Engineer: The target is the ubiquitin-like domain of human Sharpin: IRLQVTLEDAASAASAASSAHVALQVHPHCTVAALQEQVFSELGFPPAVQRWVIGRCLCVPERSLASYGV

The starting minibinder is: SRRGRLLLEINNMAEFLRIYKRYEVRPSPETRRRFRRVRRLARREGRGKSMPALIREARRYNAAVAAAAVAAGEGEEDRVRLVLGGPPGAHQ

The two are predicted to dock like this:
């Protein structure tokens, strides 16, 4: 699927002044950990700095994207 | 629209560059190639505006698109957000 992602900077969270938007081709049954590795490969951000939030849920690396309703 | 797509690409490039610099992350070769393509496209389709002027316009356009989405009831229930929170050694 093509996952539409809003990319945000935690240091700017209080202002929420700007964001970037990226579409990623992902498998809906991949884990969040696999997604973190894909983003590292494609965009350069290491998994350790990535916090994935779907709706109001902070994602746990062991769960699949599908389990969050994606 | 074609101009809207250009402005969104310019906004994304500006935000990525700011974030890469803030967190000292090296963008991938693919990302660097994409930014070069965006700059070329801006020169061809920017209608004589400088890159700083295009970036200001792009930020306004992106903000307007985001505001319109909120007004249309696109809530956070279905939003996928990636929040970048510093390098591993930078405890928050």
């Amino acid at each position: 699927i093509r996952l539409q992602v809003t990319l945000e900077d935690a240091a700017s969270a209080a202002s929420a002044a700007s964001s970037a938007h990226v579409a990623l081709q992902v498998h809906p049954h991949c884990t969040v950990a696999a997604l973190q590795e894909q983003v590292f490969s494609e965009l350069g951000f290491p998994p350790a700095v990535q916090r994935w939030v779907i709706g109001r849920c902070l994602c746990v690396p062991e769960r699949s994207l599908a389990s969050y309703g994606v | 629209s074609r101009r809207g797509r250009l402005l969104l690409e310019i906004n994304n490039m500006a935000e990525f560059l700011r974030i890469y610099k803030r967190y000292e992350v090296r963008p991938s070769p693919e990302t660097r190639r994409r930014f070069r393509r965006v700059r070329r496209l801006a020169r061809r389709e920017g209608r004589g505006k400088s890159m700083p002027a295009l970036i200001r316009e792009a930020r306004r356009y992106n903000a307007a698109v985001a505001a319109a989405a909120v007004a249309a009831g696109e809530g956070e229930e279905d939003r996928v957000r990636l929040v970048l929170g510093g390098p591993p050694g930078a405890h928050q």

All structures and effects on binding here are computed, judged from a model's assessment of the interface rather than measured.

What happens with E15->I in the binder's first helix and N62->A in its third?

Analyst: The pair is expected to enhance affinity slightly and becomes the baseline. Binder E15 lies against target S18 and S19, while isoleucine also reaches A20, a plausible nonpolar partner. Binder A62 gives up the asparagine's faint contact with target S19 and H21, and binder A66 meets target A16. Neither replacement can be credited separately.

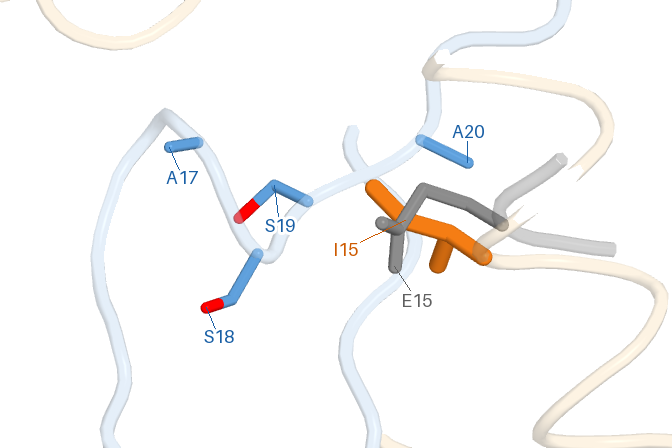
E15->I, with the old side chain in gray, the new one in orange, and target A17, S18, S19 and A20 in blue. Throughout, dashed lines are the polar contacts of just the one model drawn; only those that persist from model to model count as bonds in the text.

Engineer: From that baseline, what does I15->V do?

Analyst: Predicted affinity is about the same, so the baseline stays. Valine is a carbon shorter but covers the same target residues, S18, S19 and A20. Either branched side chain seems sufficient here.

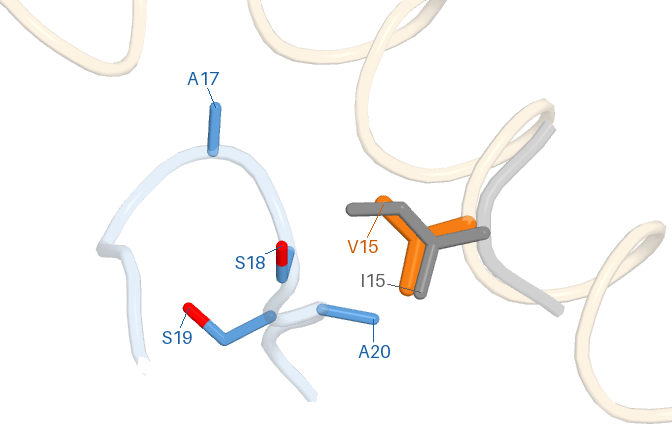
I15->V beside target A17, S18, S19 and A20.

Engineer: How about V83->Y in the binder's strand and G85->W in the following loop?

Analyst: The predicted effect is neutral, and neither is kept. Tyrosine trades target A10 for E8 and V53. Tryptophan rests against target V49 and R51 and hydrogen-bonds to the backbone of A48. Both positions retain their backbone pairing, but binder I15 loses target S19, among other shifts. The added bulk brings no apparent net benefit.

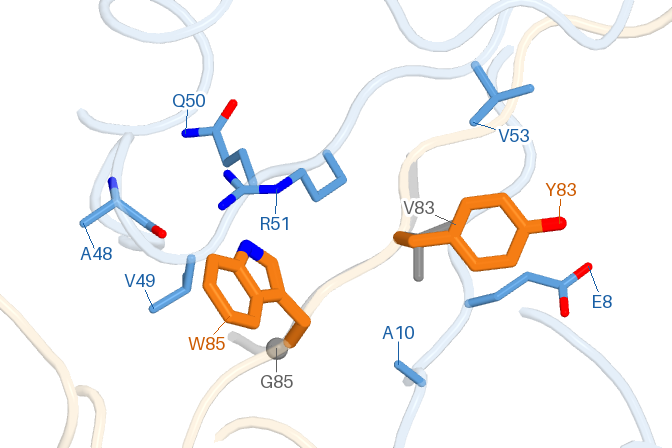
V83->Y and G85->W with target E8, A10, A48, V49, R51 and V53.

Engineer: And I15->V with Y20->F, both in the first helix?

Analyst: By the model, this mutant is about as likely to bind as the baseline, which stands. Valine preserves the contacts at position 15. Phenylalanine still meets target F45 but lacks the hydroxyl that bonds to the backbone of target L43. Binder T31 gains a hydrogen bond to that backbone, which may compensate.

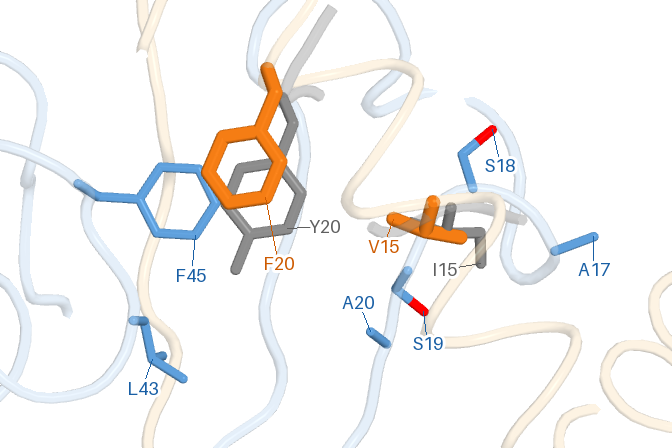
I15->V and Y20->F near target S18, S19, A20, L43 and F45.

Engineer: What about I15->Q together with L82->W in the strand?

Analyst: Expected affinity hardly moves, so both are set aside. Glutamine adds a hydrogen bond to the backbone of target A17. Tryptophan keeps the leucine's contacts with target L7, Q50 and W52 and extends to V5, V39, L43 and F45. There seems to be room for a large ring, though losses elsewhere, including binder R79's backbone bond to target G55, may offset any gain.

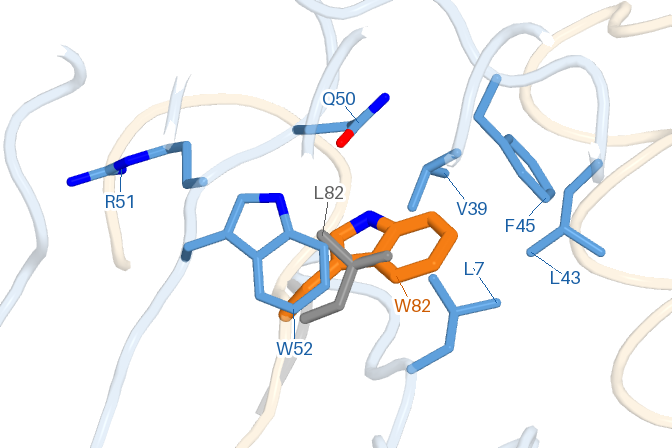
L82->W among target L7, V39, L43, F45, Q50 and W52.

Engineer: Take A69->S in the third helix with V83->I. How does that compare?

Analyst: It is level with the baseline in predicted affinity and is not adopted. Neither residue at binder position 69 touches the target consistently. Isoleucine does what valine does at 83, contacting target A10 and pairing with the backbone of R51.

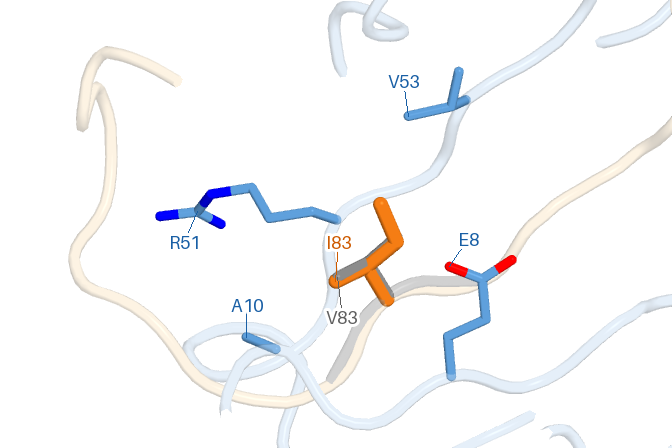
V83->I alongside target E8, A10, R51 and V53.

Engineer: What if I15->V comes with G85->A?

Analyst: The model sees no real difference, leaving the baseline in place. Binder position 15 keeps its partners, and alanine preserves the glycine's backbone bond to target V49. A methyl group appears tolerable there in this setting.

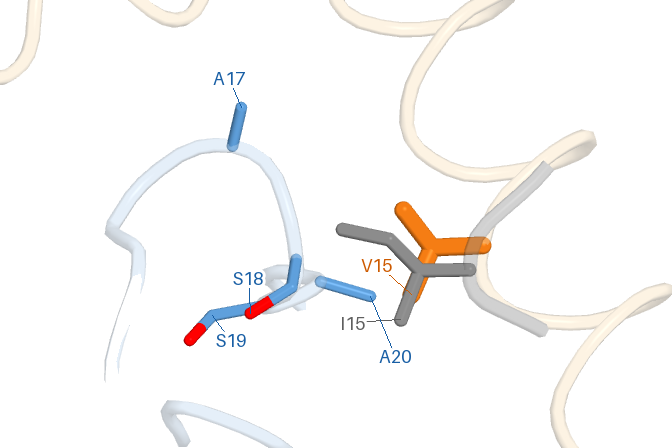
I15->V against the target stretch from A17 to A20.

Engineer: How do N12->V in the first helix and V80->F in the strand fare?

Analyst: They are expected to reduce affinity and are dropped. Valine at 12 still touches target A20 but cannot make the asparagine's side-chain hydrogen bond to the backbone of H21. Phenylalanine keeps target L3 and I54 and gains V5 and V70, but loses W52. Either loss could matter.

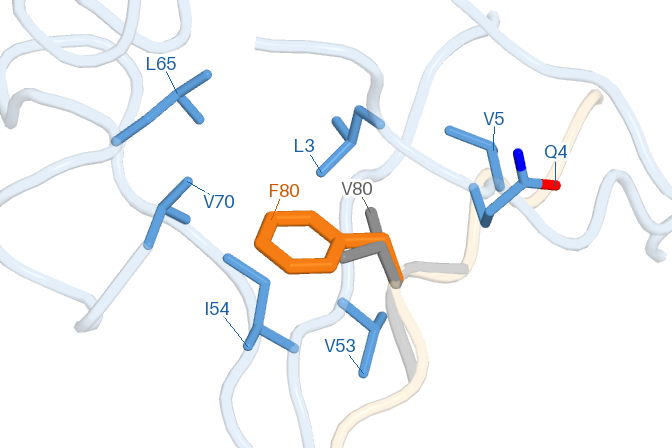
V80->F with target L3, V5, I54, L65 and V70.

Engineer: And V80->W by itself?

Analyst: Its predicted effect is negligible, so valine stays. Tryptophan holds on to target L3, W52 and I54 while reaching C59, L65, Y68 and V70. This largely hydrophobic patch can apparently accept a big ring, although touching more of it brings no evident reward.

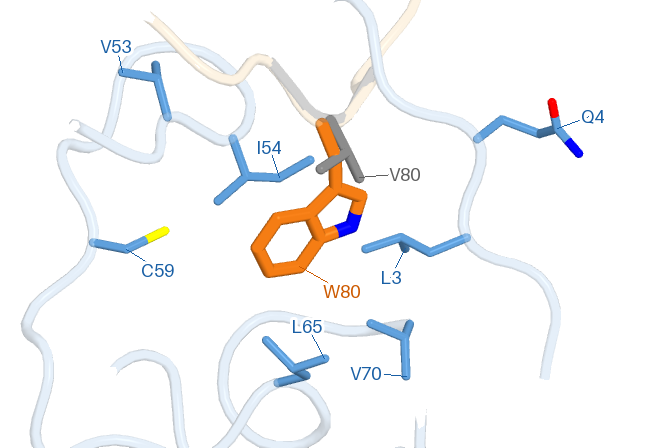
V80->W among target L3, I54, C59, L65 and V70.

Engineer: What does T31->M in the second helix do?

Analyst: It is expected to enhance affinity greatly, and this mutant becomes the baseline. Threonine only grazes target E42 and L43, whereas methionine settles against L43. Binder S28, in the nearby loop, also gains contact with that leucine and a backbone-to-backbone hydrogen bond to it. The long, flexible, nonpolar side chain probably covers the leucine and helps seat the loop at the end of the target helix.

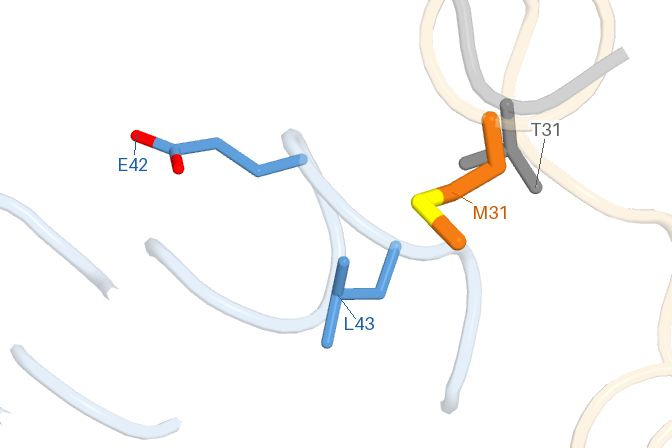
T31->M next to target E42 and L43.

Engineer: Within that binder loop, what about R26->F and S28->L?

Analyst: The mutant is far less likely to bind, by the model, and is discarded. Arginine brushes target L43 and G44, while phenylalanine finds no lasting partner. Leucine spreads over target S41 through G44 but loses the serine's hydrogen bonds to the backbones of E42 and L43. Binder F16 and V25 also lose target F45. A small polar residue may be what fits at 28, though the two replacements are not separated.

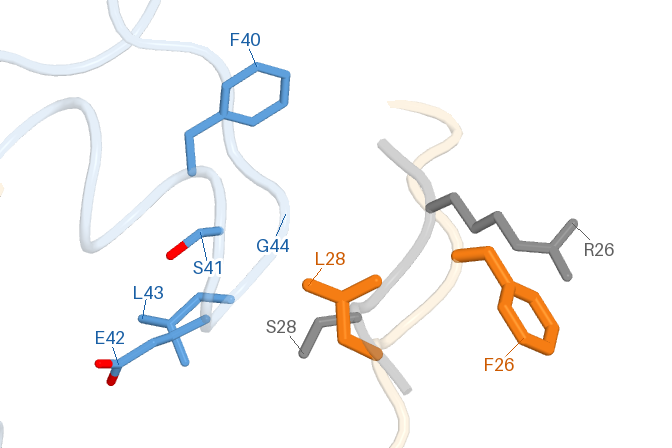
S28->L and R26->F by target F40, S41, E42, L43 and G44.

Engineer: How does Y20->F do when paired with R26->H?

Analyst: The predicted effect is negative, so the baseline holds. Phenylalanine contacts target L43 and F45 but gives up the hydrogen bond to the L43 backbone, and histidine only skims target G44. In the earlier, neutral mutant with Y20->F, binder T31 bonds to that backbone, which the M31 side chain cannot do. That might explain the difference, but so might the histidine.

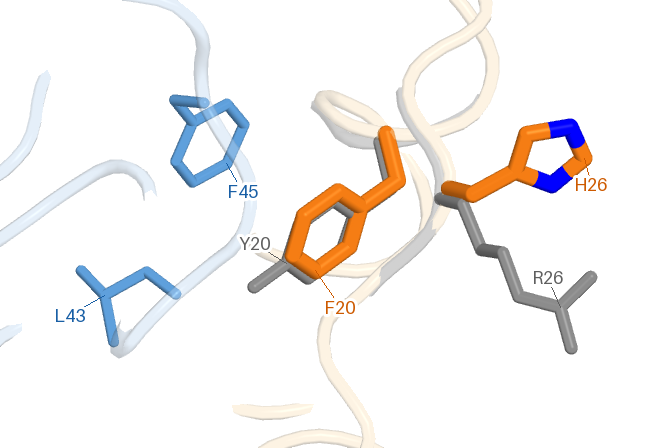
Y20->F and R26->H with target L43 and F45.

Engineer: What comes of V80->Y plus G86->L in the loop after the strand?

Analyst: Affinity is expected to fall, and neither carries forward. Like phenylalanine, tyrosine at 80 reaches target V70 and loses W52. Leucine at 86 has no stable contact, where glycine lightly touches target A10 and R51. Binder L84 also loses target Q50, so the cost could arise at either end of the strand.

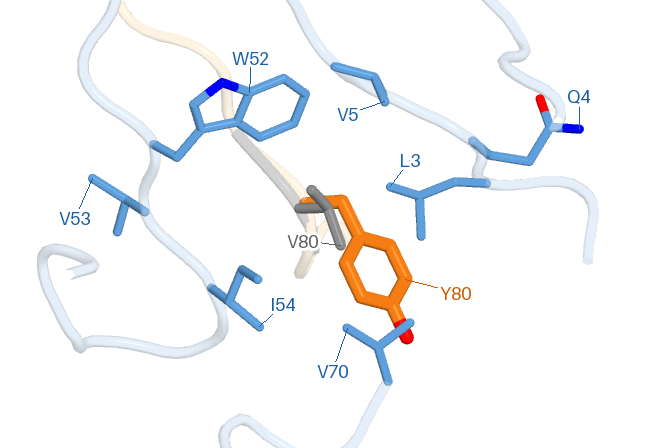
V80->Y near target L3, Q4, W52, I54 and V70.

Engineer: And R79->Q, just before the strand?

Analyst: Binding is predicted to be about equally likely, so arginine remains. In this baseline it makes only glancing contacts, including with target T6, E8 and G55. Glutamine hydrogen-bonds to T6 and pairs with the backbone of G55. Such polar bonds may do little more than replace bonds to water.

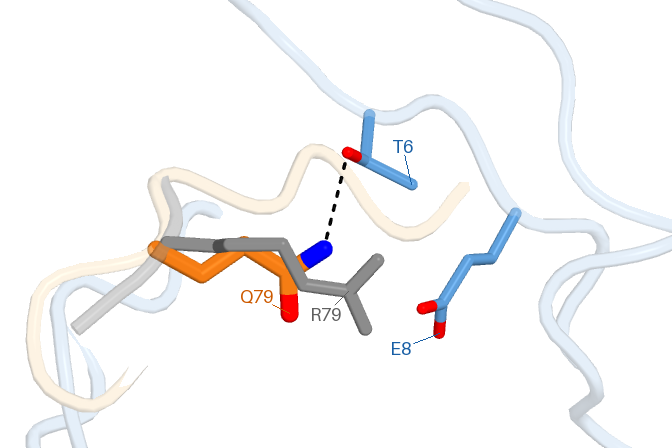
R79->Q beside target T6 and E8.

Engineer: What about two strand replacements, V80->H and L84->Q?

Analyst: Together they make binding less likely, by the model, and are left out. Histidine adds a backbone bond to target Q4 but loses W52. Glutamine puts a polar amide against target L7, F45 and V49, and binder G85 loses its backbone bond to V49. Polar groups probably suit these greasy surfaces poorly, though neither replacement is isolated.

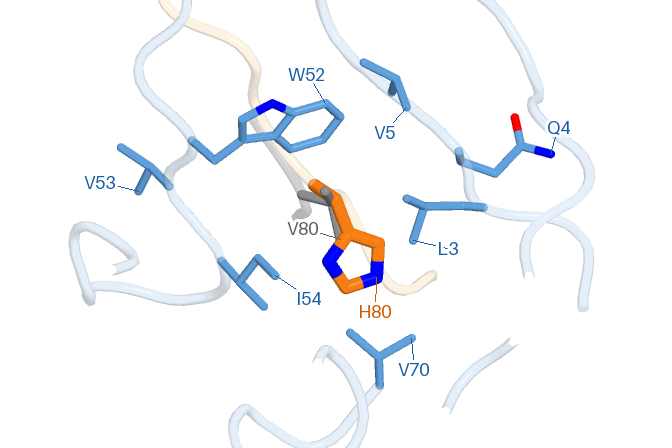
V80->H with target L3, Q4, W52, I54 and V70.

Engineer: How does M31->I with G85->A turn out?

Analyst: This pair is expected to reduce affinity, so the baseline is unchanged. Isoleucine still touches target L43, but binder S28 loses its backbone bond to that residue. Alanine keeps its bond to target V49 and adds contact with R51. Since G85->A appears in an earlier neutral mutant, suspicion leans toward the shorter, branched isoleucine, without proof.

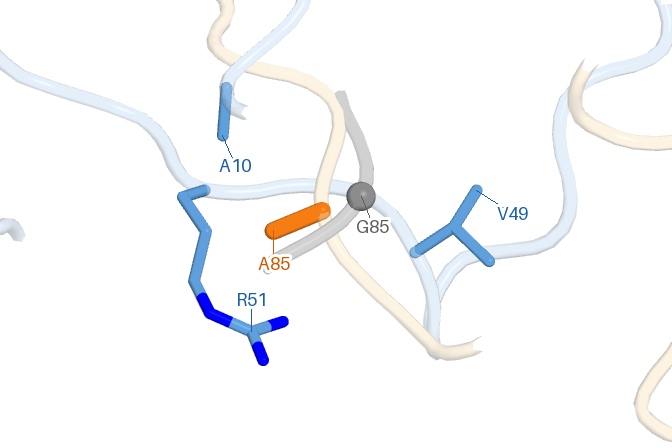
G85->A near target A10, V49 and R51.

Engineer: What is the result of I15->V with L84->I?

Analyst: The predicted effect is slightly positive, and both enter the baseline. Valine keeps the same partners. Isoleucine at 84 retains target L7 and F45 and the backbone bonds to E8 and A10, while exchanging Q50 for the nonpolar V49. Binder I19 also gains target L7. I15->V alone is neutral on an earlier baseline, which hints at position 84, where isoleucine's preference for strands could help.

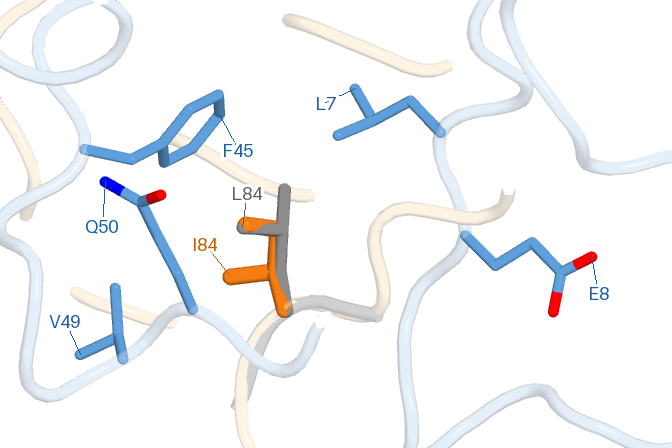
L84->I among target L7, E8, F45, V49 and Q50.

Engineer: And V83->I combined with G86->P?

Analyst: The mutant is slightly more likely to bind, by the model, and becomes the baseline. Isoleucine repeats the valine's contacts. Glycine at 86 scarcely reaches target A10, whereas the proline's backbone accepts a hydrogen bond from target R51. Binder I84 gains target Q50 and binder P87 gains target A48, although binder R79 loses a salt bridge to target E8. Proline may steady the loop, but it is not seen on its own.

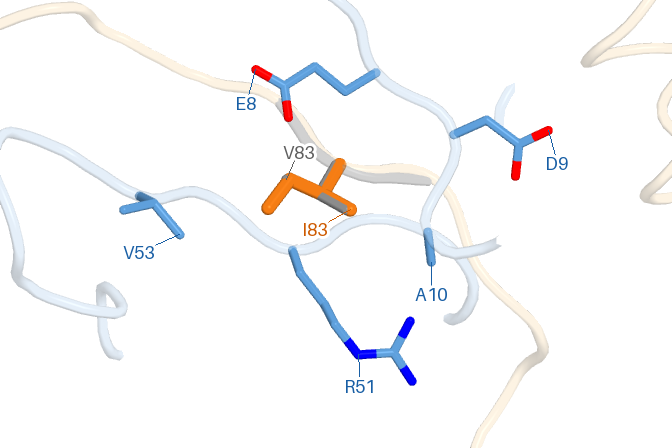
V83->I with target E8, D9, A10, R51 and V53.

Engineer: Which design ranks highest overall?

Analyst: The one carrying E15->V, T31->M, N62->A, V83->I, L84->I and G86->P relative to the start. It is predicted to be far more likely to bind than the starting design, and its interface is modelled with confidence.

Its sequence is: SRRGRLLLEINNMAVFLRIYKRYEVRPSPEMRRRFRRVRRLARREGRGKSMPALIREARRYAAAVAAAAVAAGEGEEDRVRLIIGPPPGAHQ

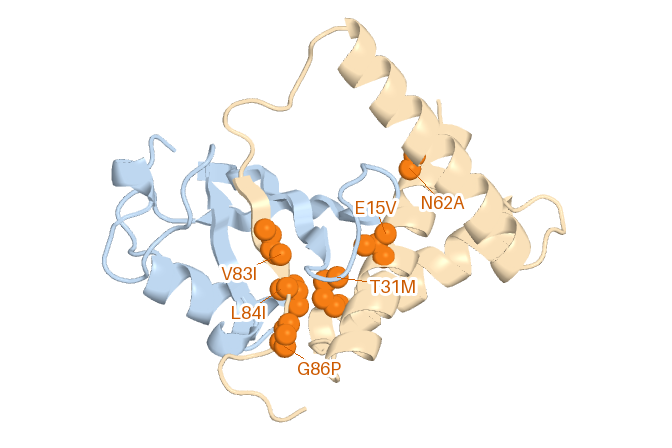
The whole final complex, with the target in pale blue, the binder in pale orange and the side chains that differ from the start as orange spheres.

Engineer: So what does this target want from a binder?

Analyst: The predictions favor a binder strand, positions 80 to 84, whose backbone pairs with target T6, E8 and A10 on one side and R51 and V53 on the other. Nonpolar side chains suit binder positions 80, 82 and 84, where valine, leucine and isoleucine cover target L3, L7, F45, V49, W52 and I54. Binder R81 adds a salt bridge to target E8, and proline fits at 86.

On the binder's first helix, they favor valine or isoleucine at 15, with F16 and I19 covering target L7 and F45. Binder N12 and Y20 hydrogen-bond to the target backbone, while binder R22 and Y23, never varied here, engage target D9. The clearest preference is for methionine at binder position 31 against target L43, with the small S28 bonding to the end of that target helix.

The predictions argue against bulk at binder position 28, isoleucine at 31, a polar residue at 84, rings at 80 that lose target W52, and removing the hydrogen-bonding groups at 12 or, alongside M31, at 20. Each of those warnings rests on paired replacements. Larger side chains that simply touch more of the target bring no predicted gain along the strand.